# A nanobody against a gammaproteobacterial host attachment protein

The surface this nanobody covered on the host attachment protein from Gammaproteobacteria was made of an exposed strand edge and the helical face beside it, where aromatic side chains lay among charged ones.

Target sequence: MQKTWIIAAESSRARIFTVSSSSSPLEELETLVHPEGRLHERDMVSDLPGRHADKGGSKSGGRHAFQEKIEPKDQELIYFAKWLADHLTDAHNKGDYKRLIIVAAPAMLGALRRELPERIKQKVILEVDKNVVTQSPEAIRKQLPTFLPSLD

Starting nanobody: EVQLQASGGGLVQAGGSLRLSCAASGSPISRYVMAWYRQSPGKERELVAKSNGEFVVLADSVKGRFTISNDAAKNTVDLQMNSLKPEDTAVYYCNARDIELYGNYGDEDFVWGQGTQVTVSS

Predicted structure:
């Protein structure tokens, strides 16, 4: 089986696996993280009322005291998705993989689709809408098809 | 153009620690994705760790044992290596890639430093 990478991702962490065949166990290759203590100045600005952006209906109406502010976690998701997309693009350019399987919750999948170049999106052969980043490789493998799809 | 010099290698017993340092000159490291790679004889060069100063990629083989850190004031990128094992024996290289080009260009866009030998004995 040619090089297939399986990406388990969430808003600030991703784990990258490979397989030696369409039915083999996952082999973990890399972990991508946002290190502890990375608080940003924009988090301090958003602390003014101490409330979550979703309080009070979360609509763009003018009645919310802090409408239009980007929540720190949404900004973190966007930044991490960009980092992951750039890493996957760089790895593809080096020939590290030919096919991708992405396992992530809808918000992260959406962010990755926006950040991935079209030529990398064309390498995605399966998307699984689950957040599995904290699970063991064996548990993650069981949530994938017994025989992983191949385009070769 | 950035120039890189890796240092800090040496001989250490299994379970020991080393700190590698990659000194950059000619440009601030804040412009780059900085990385450490390693190569054992007869094997392909492999990624150990990389960072843009905010996010990190770590190889699974070194997760929990190695830490990459960028120091903009010293213009260095360090690799702290703890709990060293004989399989960590390799020549370690640092490299840099312009953040604006990261993910867009091929391998020839990397700037490589000279390697530093790490040898871990039983």
């Amino acid at each position: 089986m040619q090089k297939t990478w399986i990406i388990a991702a969430e808003s600030s962490r991703a784990r990258i696996f490979t397989v030696s065949s369409s039915s083999s166990p996952l082999e973990e290759l890399e972990t991508l993280v946002h290190p502890e203590g990375r608080l940003h100045e924009r988090d301090m600005v958003s602390d003014l009322p101490g409330r979550h952006a979703d309080k009070g209906g979360s609509k763009s109406g003018g009645r919310h005291a802090f409408q239009e502010k980007i929540e720190p976690k949404d900004q973190e998701l966007i930044y991490f998705a960009k980092w992951l997309a750039d890493h996957l693009t760089d790895a593809h350019n080096k020939g590290d993989y030919k096919r991708l399987i992405i396992v992530a919750a809808p918000a992260m999948l959406g962010a990755l689709r926006r950040e991935l170049p079209e030529r990398i999106k064309q390498k995605v052969i399966l998307e699984v809408d689950k957040n599995v980043v904290t699970q063991s490789p064996e548990a993650i493998r069981k949530q994938l098809p017994t025989f992983l799809p191949s385009l070769d | 153009e950035v120039q890189l010099q890796a240092s800090g290698g040496g001989l250490v017993q299994a379970g020991g620690s080393l700190r590698l340092s990659c000194a950059a000159s000619g440009s601030p490291i804040s412009r780059y994705v900085m990385a450490w790679y390693r190569q054992s004889p007869g094997k392909e060069r492999e990624l150990v760790a990389k960072s843009n100063g905010e996010f990190v990629v770590l190889a699974d083989s070194v997760k929990g044992r190695f830490t990459i850190s960028n120091d903009a004031a010293k213009n260095t990128v360090d690799l702290q290596m703890n709990s060293l094992k004989p399989e960590d024996t390799a020549v370690y290289y640092c490299n840099a890639r312009d953040i604006e080009l990261y993910g867009n260009y091929g391998d020839e866009d990397f700037v490589w430093g000279q390697g530093t030998q790490v040898t871990v004995s039983s």

All structures and binding effects described here are model predictions, and experiments might show something different. Residues are numbered sequentially along each chain, without an antibody numbering scheme.

In the starting model, the binder's Val56, Leu58 and Asp60 formed backbone hydrogen bonds with the target's Val33, Thr31 and Leu29. The target's Trp83 was surrounded by the binder's Val33, Lys50, Asn52, Phe55 and Val57, while CDR3 lay further along the helix, near target Asp86, Asp90 and Lys94. Every mutation was made in the binder, and each variant was compared with its parent, the best design up to that point.

## G103L

With G103L, the modelled interface deteriorated sharply. Gly103 in CDR3 had only grazed the target's Thr89 and Arg119, whereas leucine lay against Ala85, Asp86 and Pro117. The binder shifted and gained some contacts, including a salt bridge from its Glu100 to target Lys82, but lost others, notably the backbone hydrogen bond from its Val56 to target Val33. Accommodating leucine apparently came at the expense of the strand pairing.

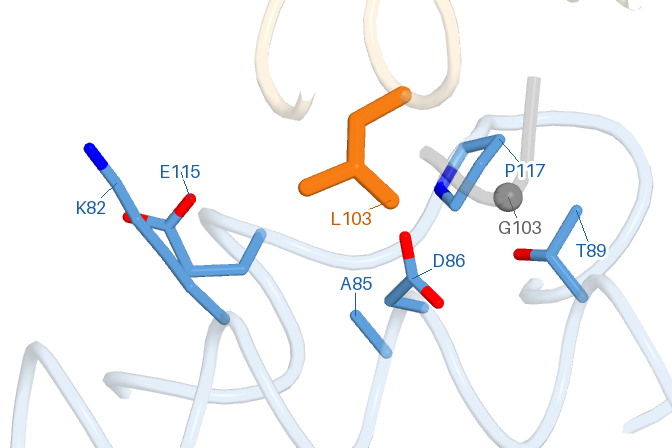
G103L near target Ala85, Asp86 and Pro117, with the old binder laid onto the new pose, the old side chain in gray, the new one in orange and target residues in blue. These views use one predicted model apiece and draw its polar contacts as dashes; some don't hold up in repeat predictions, and the text doesn't count them.

## D107E

The D107E variant was predicted to bind worse. Neither aspartate nor the longer glutamate made a lasting contact with the target from this CDR3 position, so the contacts do not explain the loss.

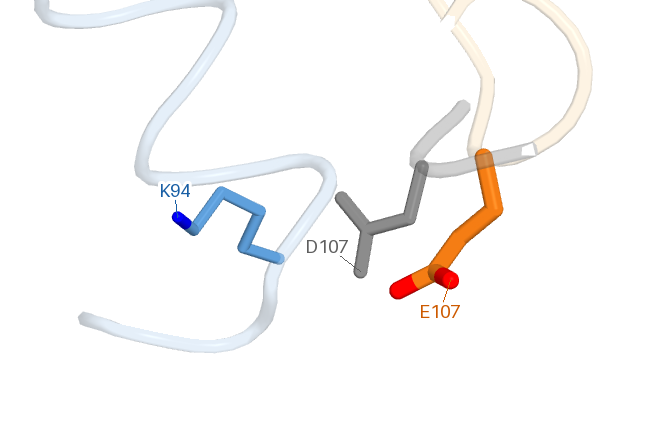
D107E, shown with target Lys94.

## N104D and Y105L

Combining N104D and Y105L gave much worse predicted binding, and the binder could no longer be placed reliably. In the parent's CDR3, Asn104 had no persistent partner and Tyr105 only brushed target Asn93. Added negative charge near an acidic stretch of helix or the loss of the aromatic ring could have been responsible.

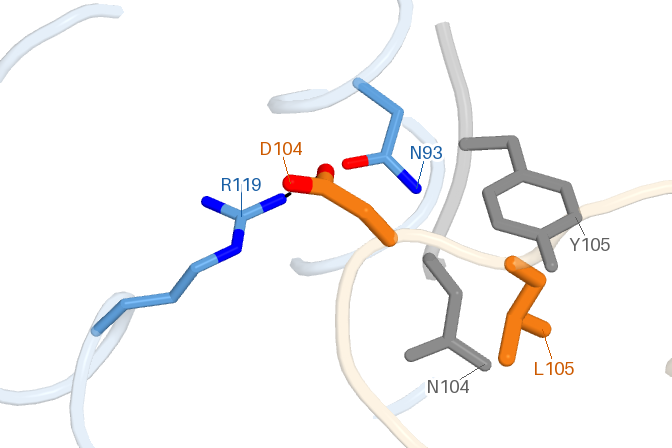
N104D and Y105L, with target Asn93 and Arg119.

## F55R

F55R caused a severe deterioration of the modelled interface, leaving no dependable binding orientation. Phe55 in CDR2 had nestled among the target's His34, Tyr79, Phe80 and Trp83. A flexible, charged arginine was probably a poor substitute for a nonpolar ring in that aromatic cluster.

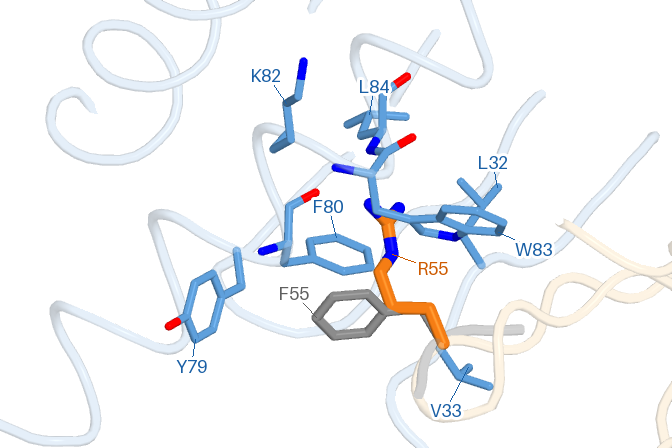
F55R near target Tyr79, Phe80 and Trp83, with the variant laid onto the parent's pose.

## Y102F

Y102F improved the modelled interface and became the new parent. Tyr102 in CDR3 had rested against target Asp86, and phenylalanine kept that contact while also reaching Ala85 and Pro117. The binder's Gly103 gained a backbone hydrogen bond to target Arg119, although its Arg97 lost a salt bridge with Asp90. Without the hydroxyl, the ring could presumably settle more easily against the nonpolar alanine and proline.

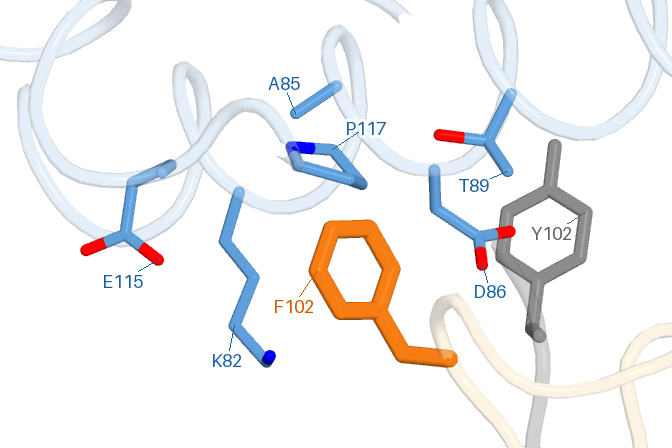
Y102F near target Ala85, Asp86 and Pro117, with the old binder laid onto the new pose.

## F55Y and F110H

The variant carrying F55Y and F110H was predicted to bind far worse than the Phe102 parent, and its placement was uncertain. Phe55 had occupied the target's aromatic cluster, while Phe110 in CDR3 had made only glancing contact with target Asp90. Both mutations made a ring more polar, and this variant could not separate their effects.

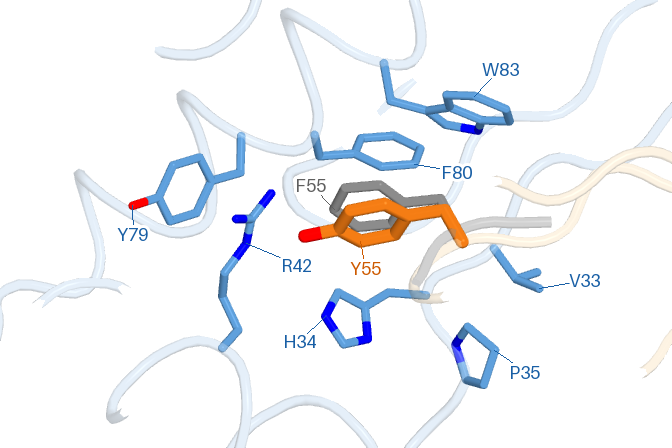
F55Y near target His34, Tyr79, Phe80 and Trp83, with the variant laid onto the parent's pose.

## E100T and F102P

With E100T and F102P, the modelled interface deteriorated greatly, and no well-defined complex emerged. Glu100 had no regular target partner, but Phe102 had covered the target's Ala85, Asp86 and Pro117. Proline removed that ring and would restrict the CDR3 backbone, making it the likelier cause, though the threonine may have contributed.

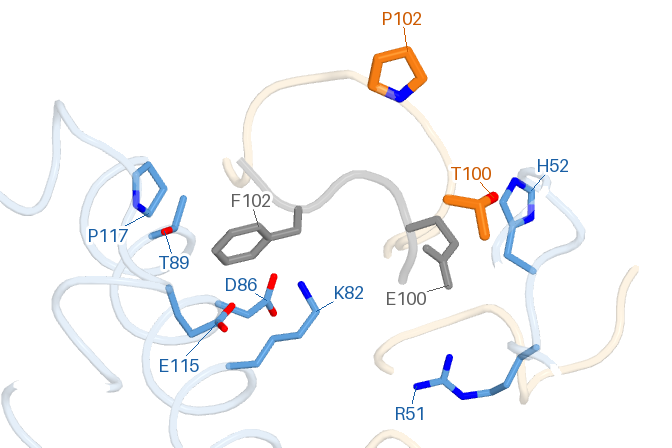
E100T and F102P near target Lys82, Asp86 and Pro117, with the variant laid onto the parent's pose.

## G103Y

Predicted binding was much worse with G103Y. The parent's glycine had hydrogen bonded through its backbone to target Arg119, whereas the tyrosine variant could not be positioned with any certainty. As with leucine, the loop may have been unable to take a side chain here without rearranging.

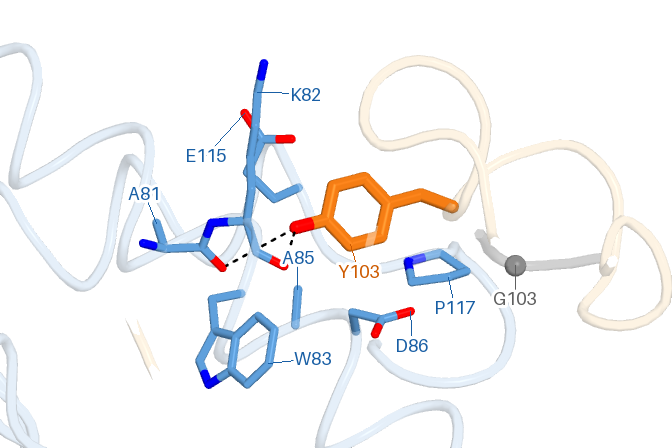
G103Y, with target Ala85, Asp86 and Pro117.

## F55V and R97K

F55V together with R97K was predicted to bind far worse, with no reliable arrangement of the two chains. Valine would fill much less of the target's aromatic cluster than Phe55 had. Arg97 in CDR3 formed a salt bridge with target Asp86 in this parent, and lysine kept the charge with a different reach and geometry. Either change could have mattered.

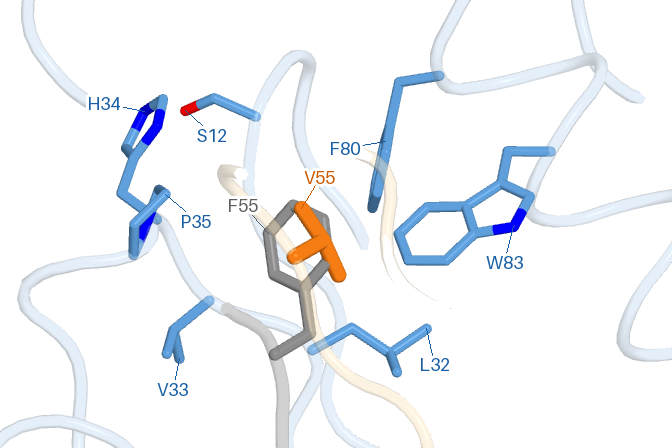
F55V, with target His34, Phe80 and Trp83.

## V56F and V57Y

The modelled interface deteriorated badly under V56F and V57Y, and the binder's position became unclear. In CDR2, Val56 had paired with the backbone of target Val33 and touched Pro35, while Val57 had fitted against Glu30, Leu32, Trp83 and His87. Compact, branched valines suit a strand, and the larger rings plausibly crowded this junction, though neither was tested alone.

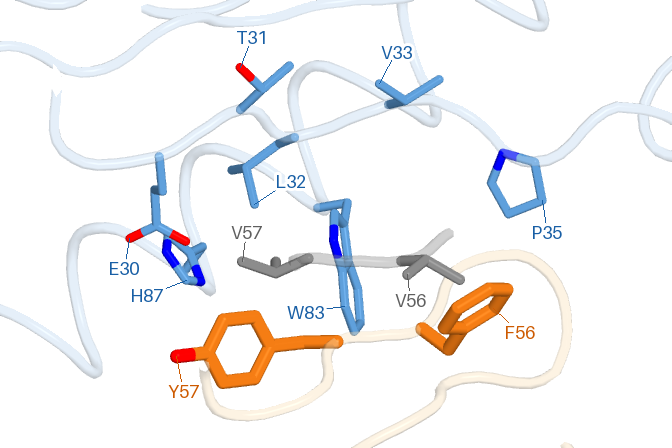
V56F and V57Y, with target Leu32, Val33, Pro35, Trp83 and His87.

## F102L and G103A

Pairing F102L with G103A led to far worse predicted binding and an unresolved binding mode. Leucine replaced the flat ring that had covered target Ala85, Asp86 and Pro117, and alanine added a methyl group to the residue whose backbone had bonded to Arg119. Although both changes were conservative, poorer packing, reduced loop flexibility or both may have unsettled CDR3.

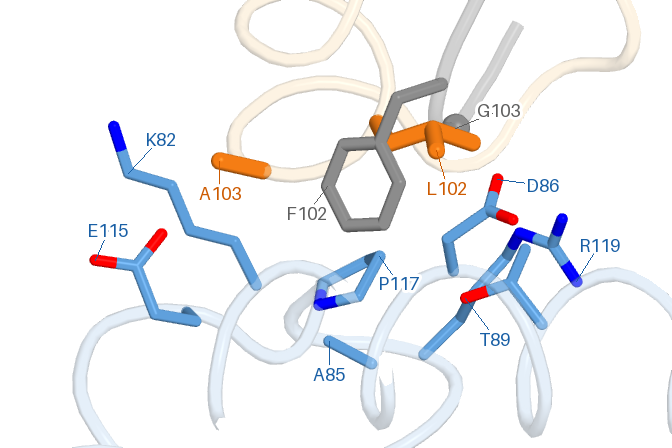
F102L and G103A, with target Ala85, Asp86, Pro117 and Arg119.

## G103L in the Phe102 parent

Made in the Phe102 background, G103L again caused a large deterioration of the modelled interface. The parent had the backbone bond from Gly103 to target Arg119, but the variant gave no trustworthy pose. Since leucine had also fared badly before that bond appeared, glycine's small size or backbone freedom seemed a better explanation than the bond alone.

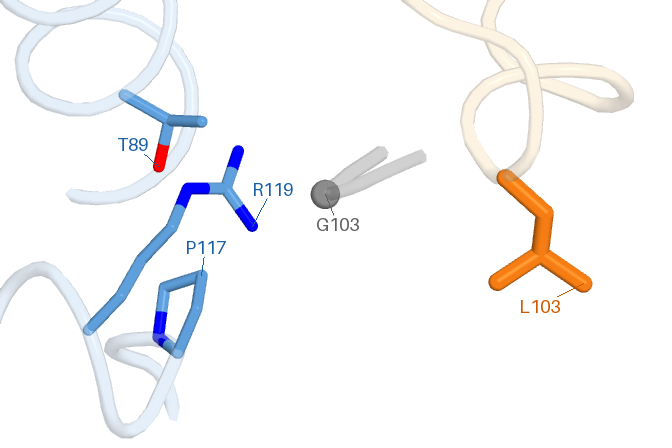
G103L near target Thr89, Pro117 and Arg119, with the variant laid onto the parent's pose.

## Y105K

The Y105K variant was predicted to bind much worse. In this parent, Tyr105 hydrogen bonded to the backbone of target Asp86 and Asp90, leaned against Asp90, and bonded through its own backbone to Asn93. Lysine managed only a faint contact with Asn93. A positive charge might look attractive beside these aspartates, but the site seemed to favor a rigid ring with a well-placed hydroxyl.

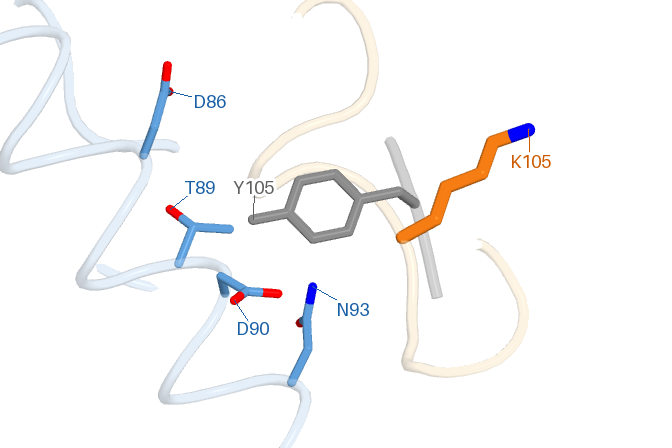
Y105K, with target Asp86, Thr89, Asp90 and Asn93.

## V33L and Y105H

V33L and Y105H together made the modelled interface deteriorate steeply, leaving the docking in doubt. The binder's Val33, in CDR1, had sat against target Trp83, where leucine may have been too bulky. Histidine kept a ring at position 105 but probably lacked tyrosine's reach to the backbone of target Asp86 and Asp90. Their separate effects remained unknown.

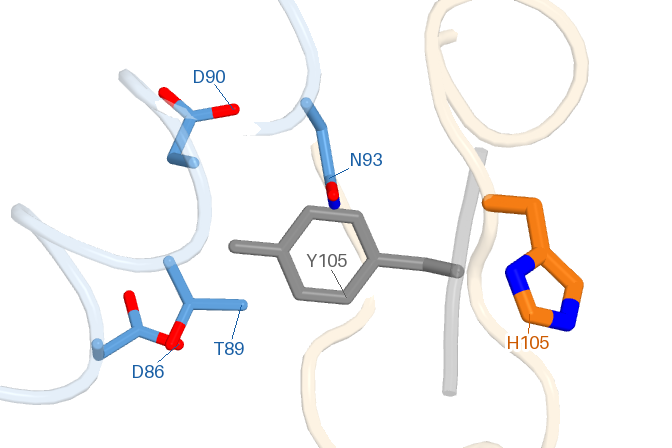
Y105H near target Asp86, Asp90 and Asn93, with the variant laid onto the parent's pose.

## G103K

With G103K, the binder was predicted to bind far worse and found no convincing position. Lysine brought a positive charge close to target Arg119, the glycine's hydrogen-bond partner. Repulsion was possible, but uncharged leucine and tyrosine had also been costly, which pointed again to the loss of glycine itself.

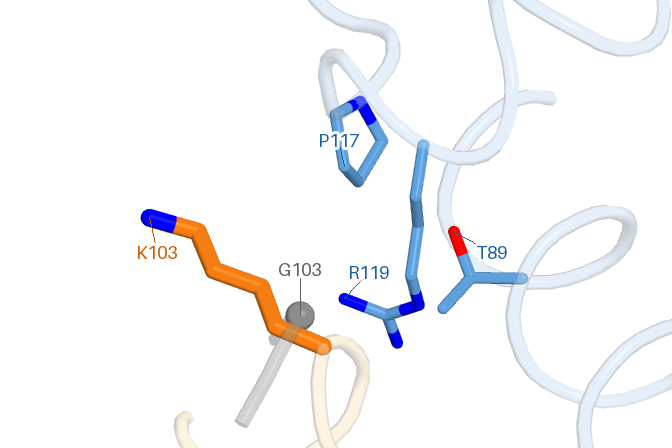
G103K near target Thr89, Pro117 and Arg119, with the variant laid onto the parent's pose.

## E54R and D98G

The variant with E54R and D98G was predicted to bind better, and both mutations were carried into the new parent. Glu54 in CDR2 had only skimmed the target's His34 and Pro35, whereas arginine formed a salt bridge with Glu76 and lay against Tyr79. Position 98 in CDR3 had no sustained target contact before or after. The arginine's complementary charge and long side chain offered the more direct explanation, but glycine may also have helped by altering the loop.

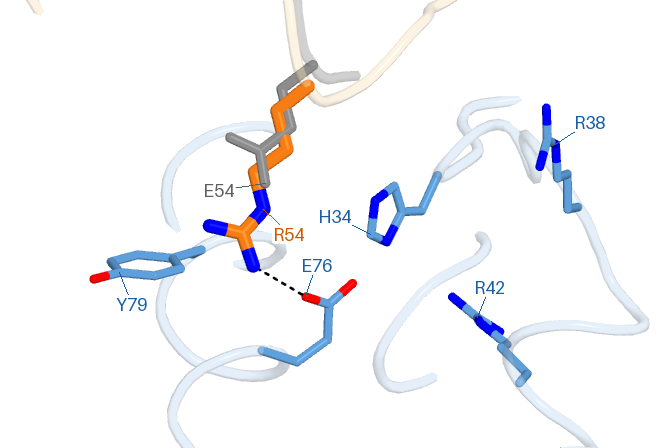
E54R, with target His34, Glu76 and Tyr79.

## F55Y

Introduced alone into the Arg54 parent, F55Y made the modelled interface deteriorate substantially. Tyrosine still met the target's His34, Tyr79, Phe80 and Trp83, and it hydrogen bonded to Glu76, which phenylalanine had simply touched. In CDR3, Tyr105 gained contact with target Thr89 while Phe102 lost Ala85. These modest changes did not readily explain so large a loss, though partly burying a hydroxyl may have cost more than its hydrogen bond returned.

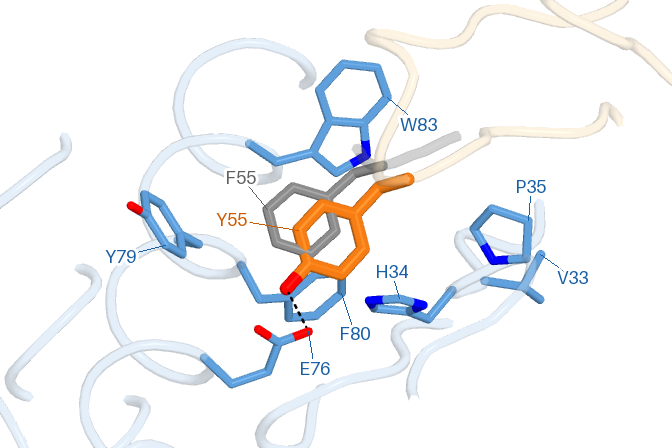
F55Y, with target His34, Glu76, Tyr79, Phe80 and Trp83.

## F55I and F110A

Much worse binding was predicted for F55I with F110A. Isoleucine stayed in the target's aromatic cluster but no longer reached Glu76, and alanine gave up Phe110's slight contact with target Asp90. Elsewhere, the binder's Asn52, Arg97 and Phe102 gained contacts with target Tyr79, Asp90 and Trp83, respectively. However, its Lys50 lost the salt bridge to Asp90, Val56 lost Pro35, and Tyr37 no longer pressed against Lys94. The smaller side chains may have reseated the binder unfavorably, though neither mutation could be singled out.

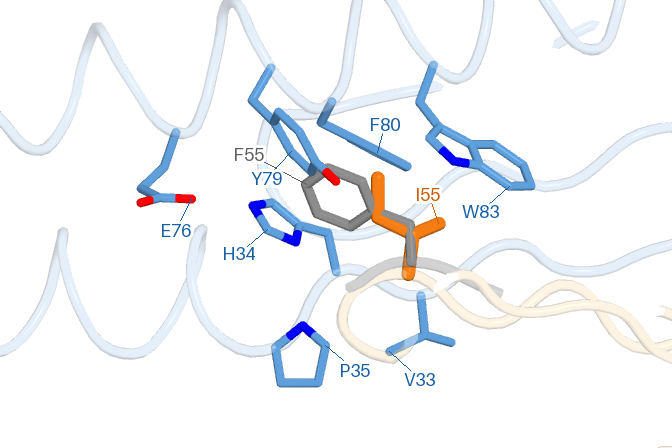
F55I, with target His34, Glu76, Tyr79, Phe80 and Trp83.

## The final design

The best design carried E54R, D98G and Y102F. It was predicted to bind far better than the starting nanobody, and its interface was modelled with confidence.

Final nanobody: EVQLQASGGGLVQAGGSLRLSCAASGSPISRYVMAWYRQSPGKERELVAKSNGRFVVLADSVKGRFTISNDAAKNTVDLQMNSLKPEDTAVYYCNARGIELFGNYGDEDFVWGQGTQVTVSS

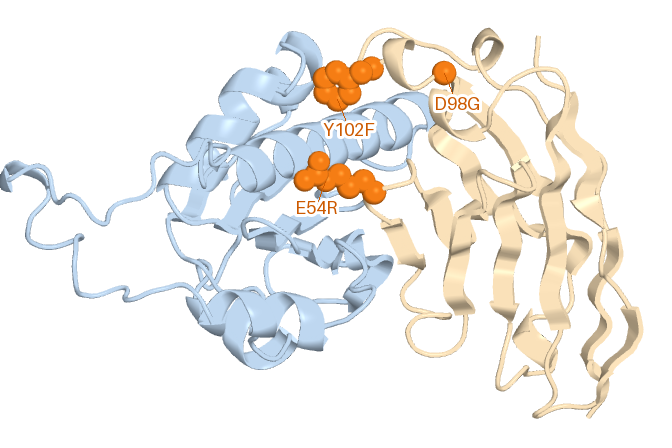
The final complex, with the target in pale blue, the binder in pale orange and side chains that differ from the start as orange spheres.

## What this target wants from a binder

The predictions favored a binder that paired its backbone with the target's Leu29, Thr31 and Val33 and enclosed Trp83, with compact valines retained at binder positions 33, 56 and 57. Phenylalanine was preferred at 55, within the target's aromatic cluster. Arginine and tyrosine each lowered predicted binding there on their own, and valine and isoleucine did so in double mutants.

Along the helix, the models favored phenylalanine at binder position 102 against target Ala85 and Asp86, glycine at 103, and tyrosine at 105 to reach the backbone of Asp86 and Asp90. The target's acidic side chains were met by basic ones, with binder Lys50 at Asp90, Arg97 at Asp86 and Arg54 at Glu76, although the predicted benefit of Arg54 was seen only together with Gly98.

The predictions argued against any of the side chains tried at 103, a hydroxyl on the ring at 55, lysine in place of Tyr105, and bulky rings together at 56 and 57. New local contacts were not enough when they came with a disturbed fit elsewhere.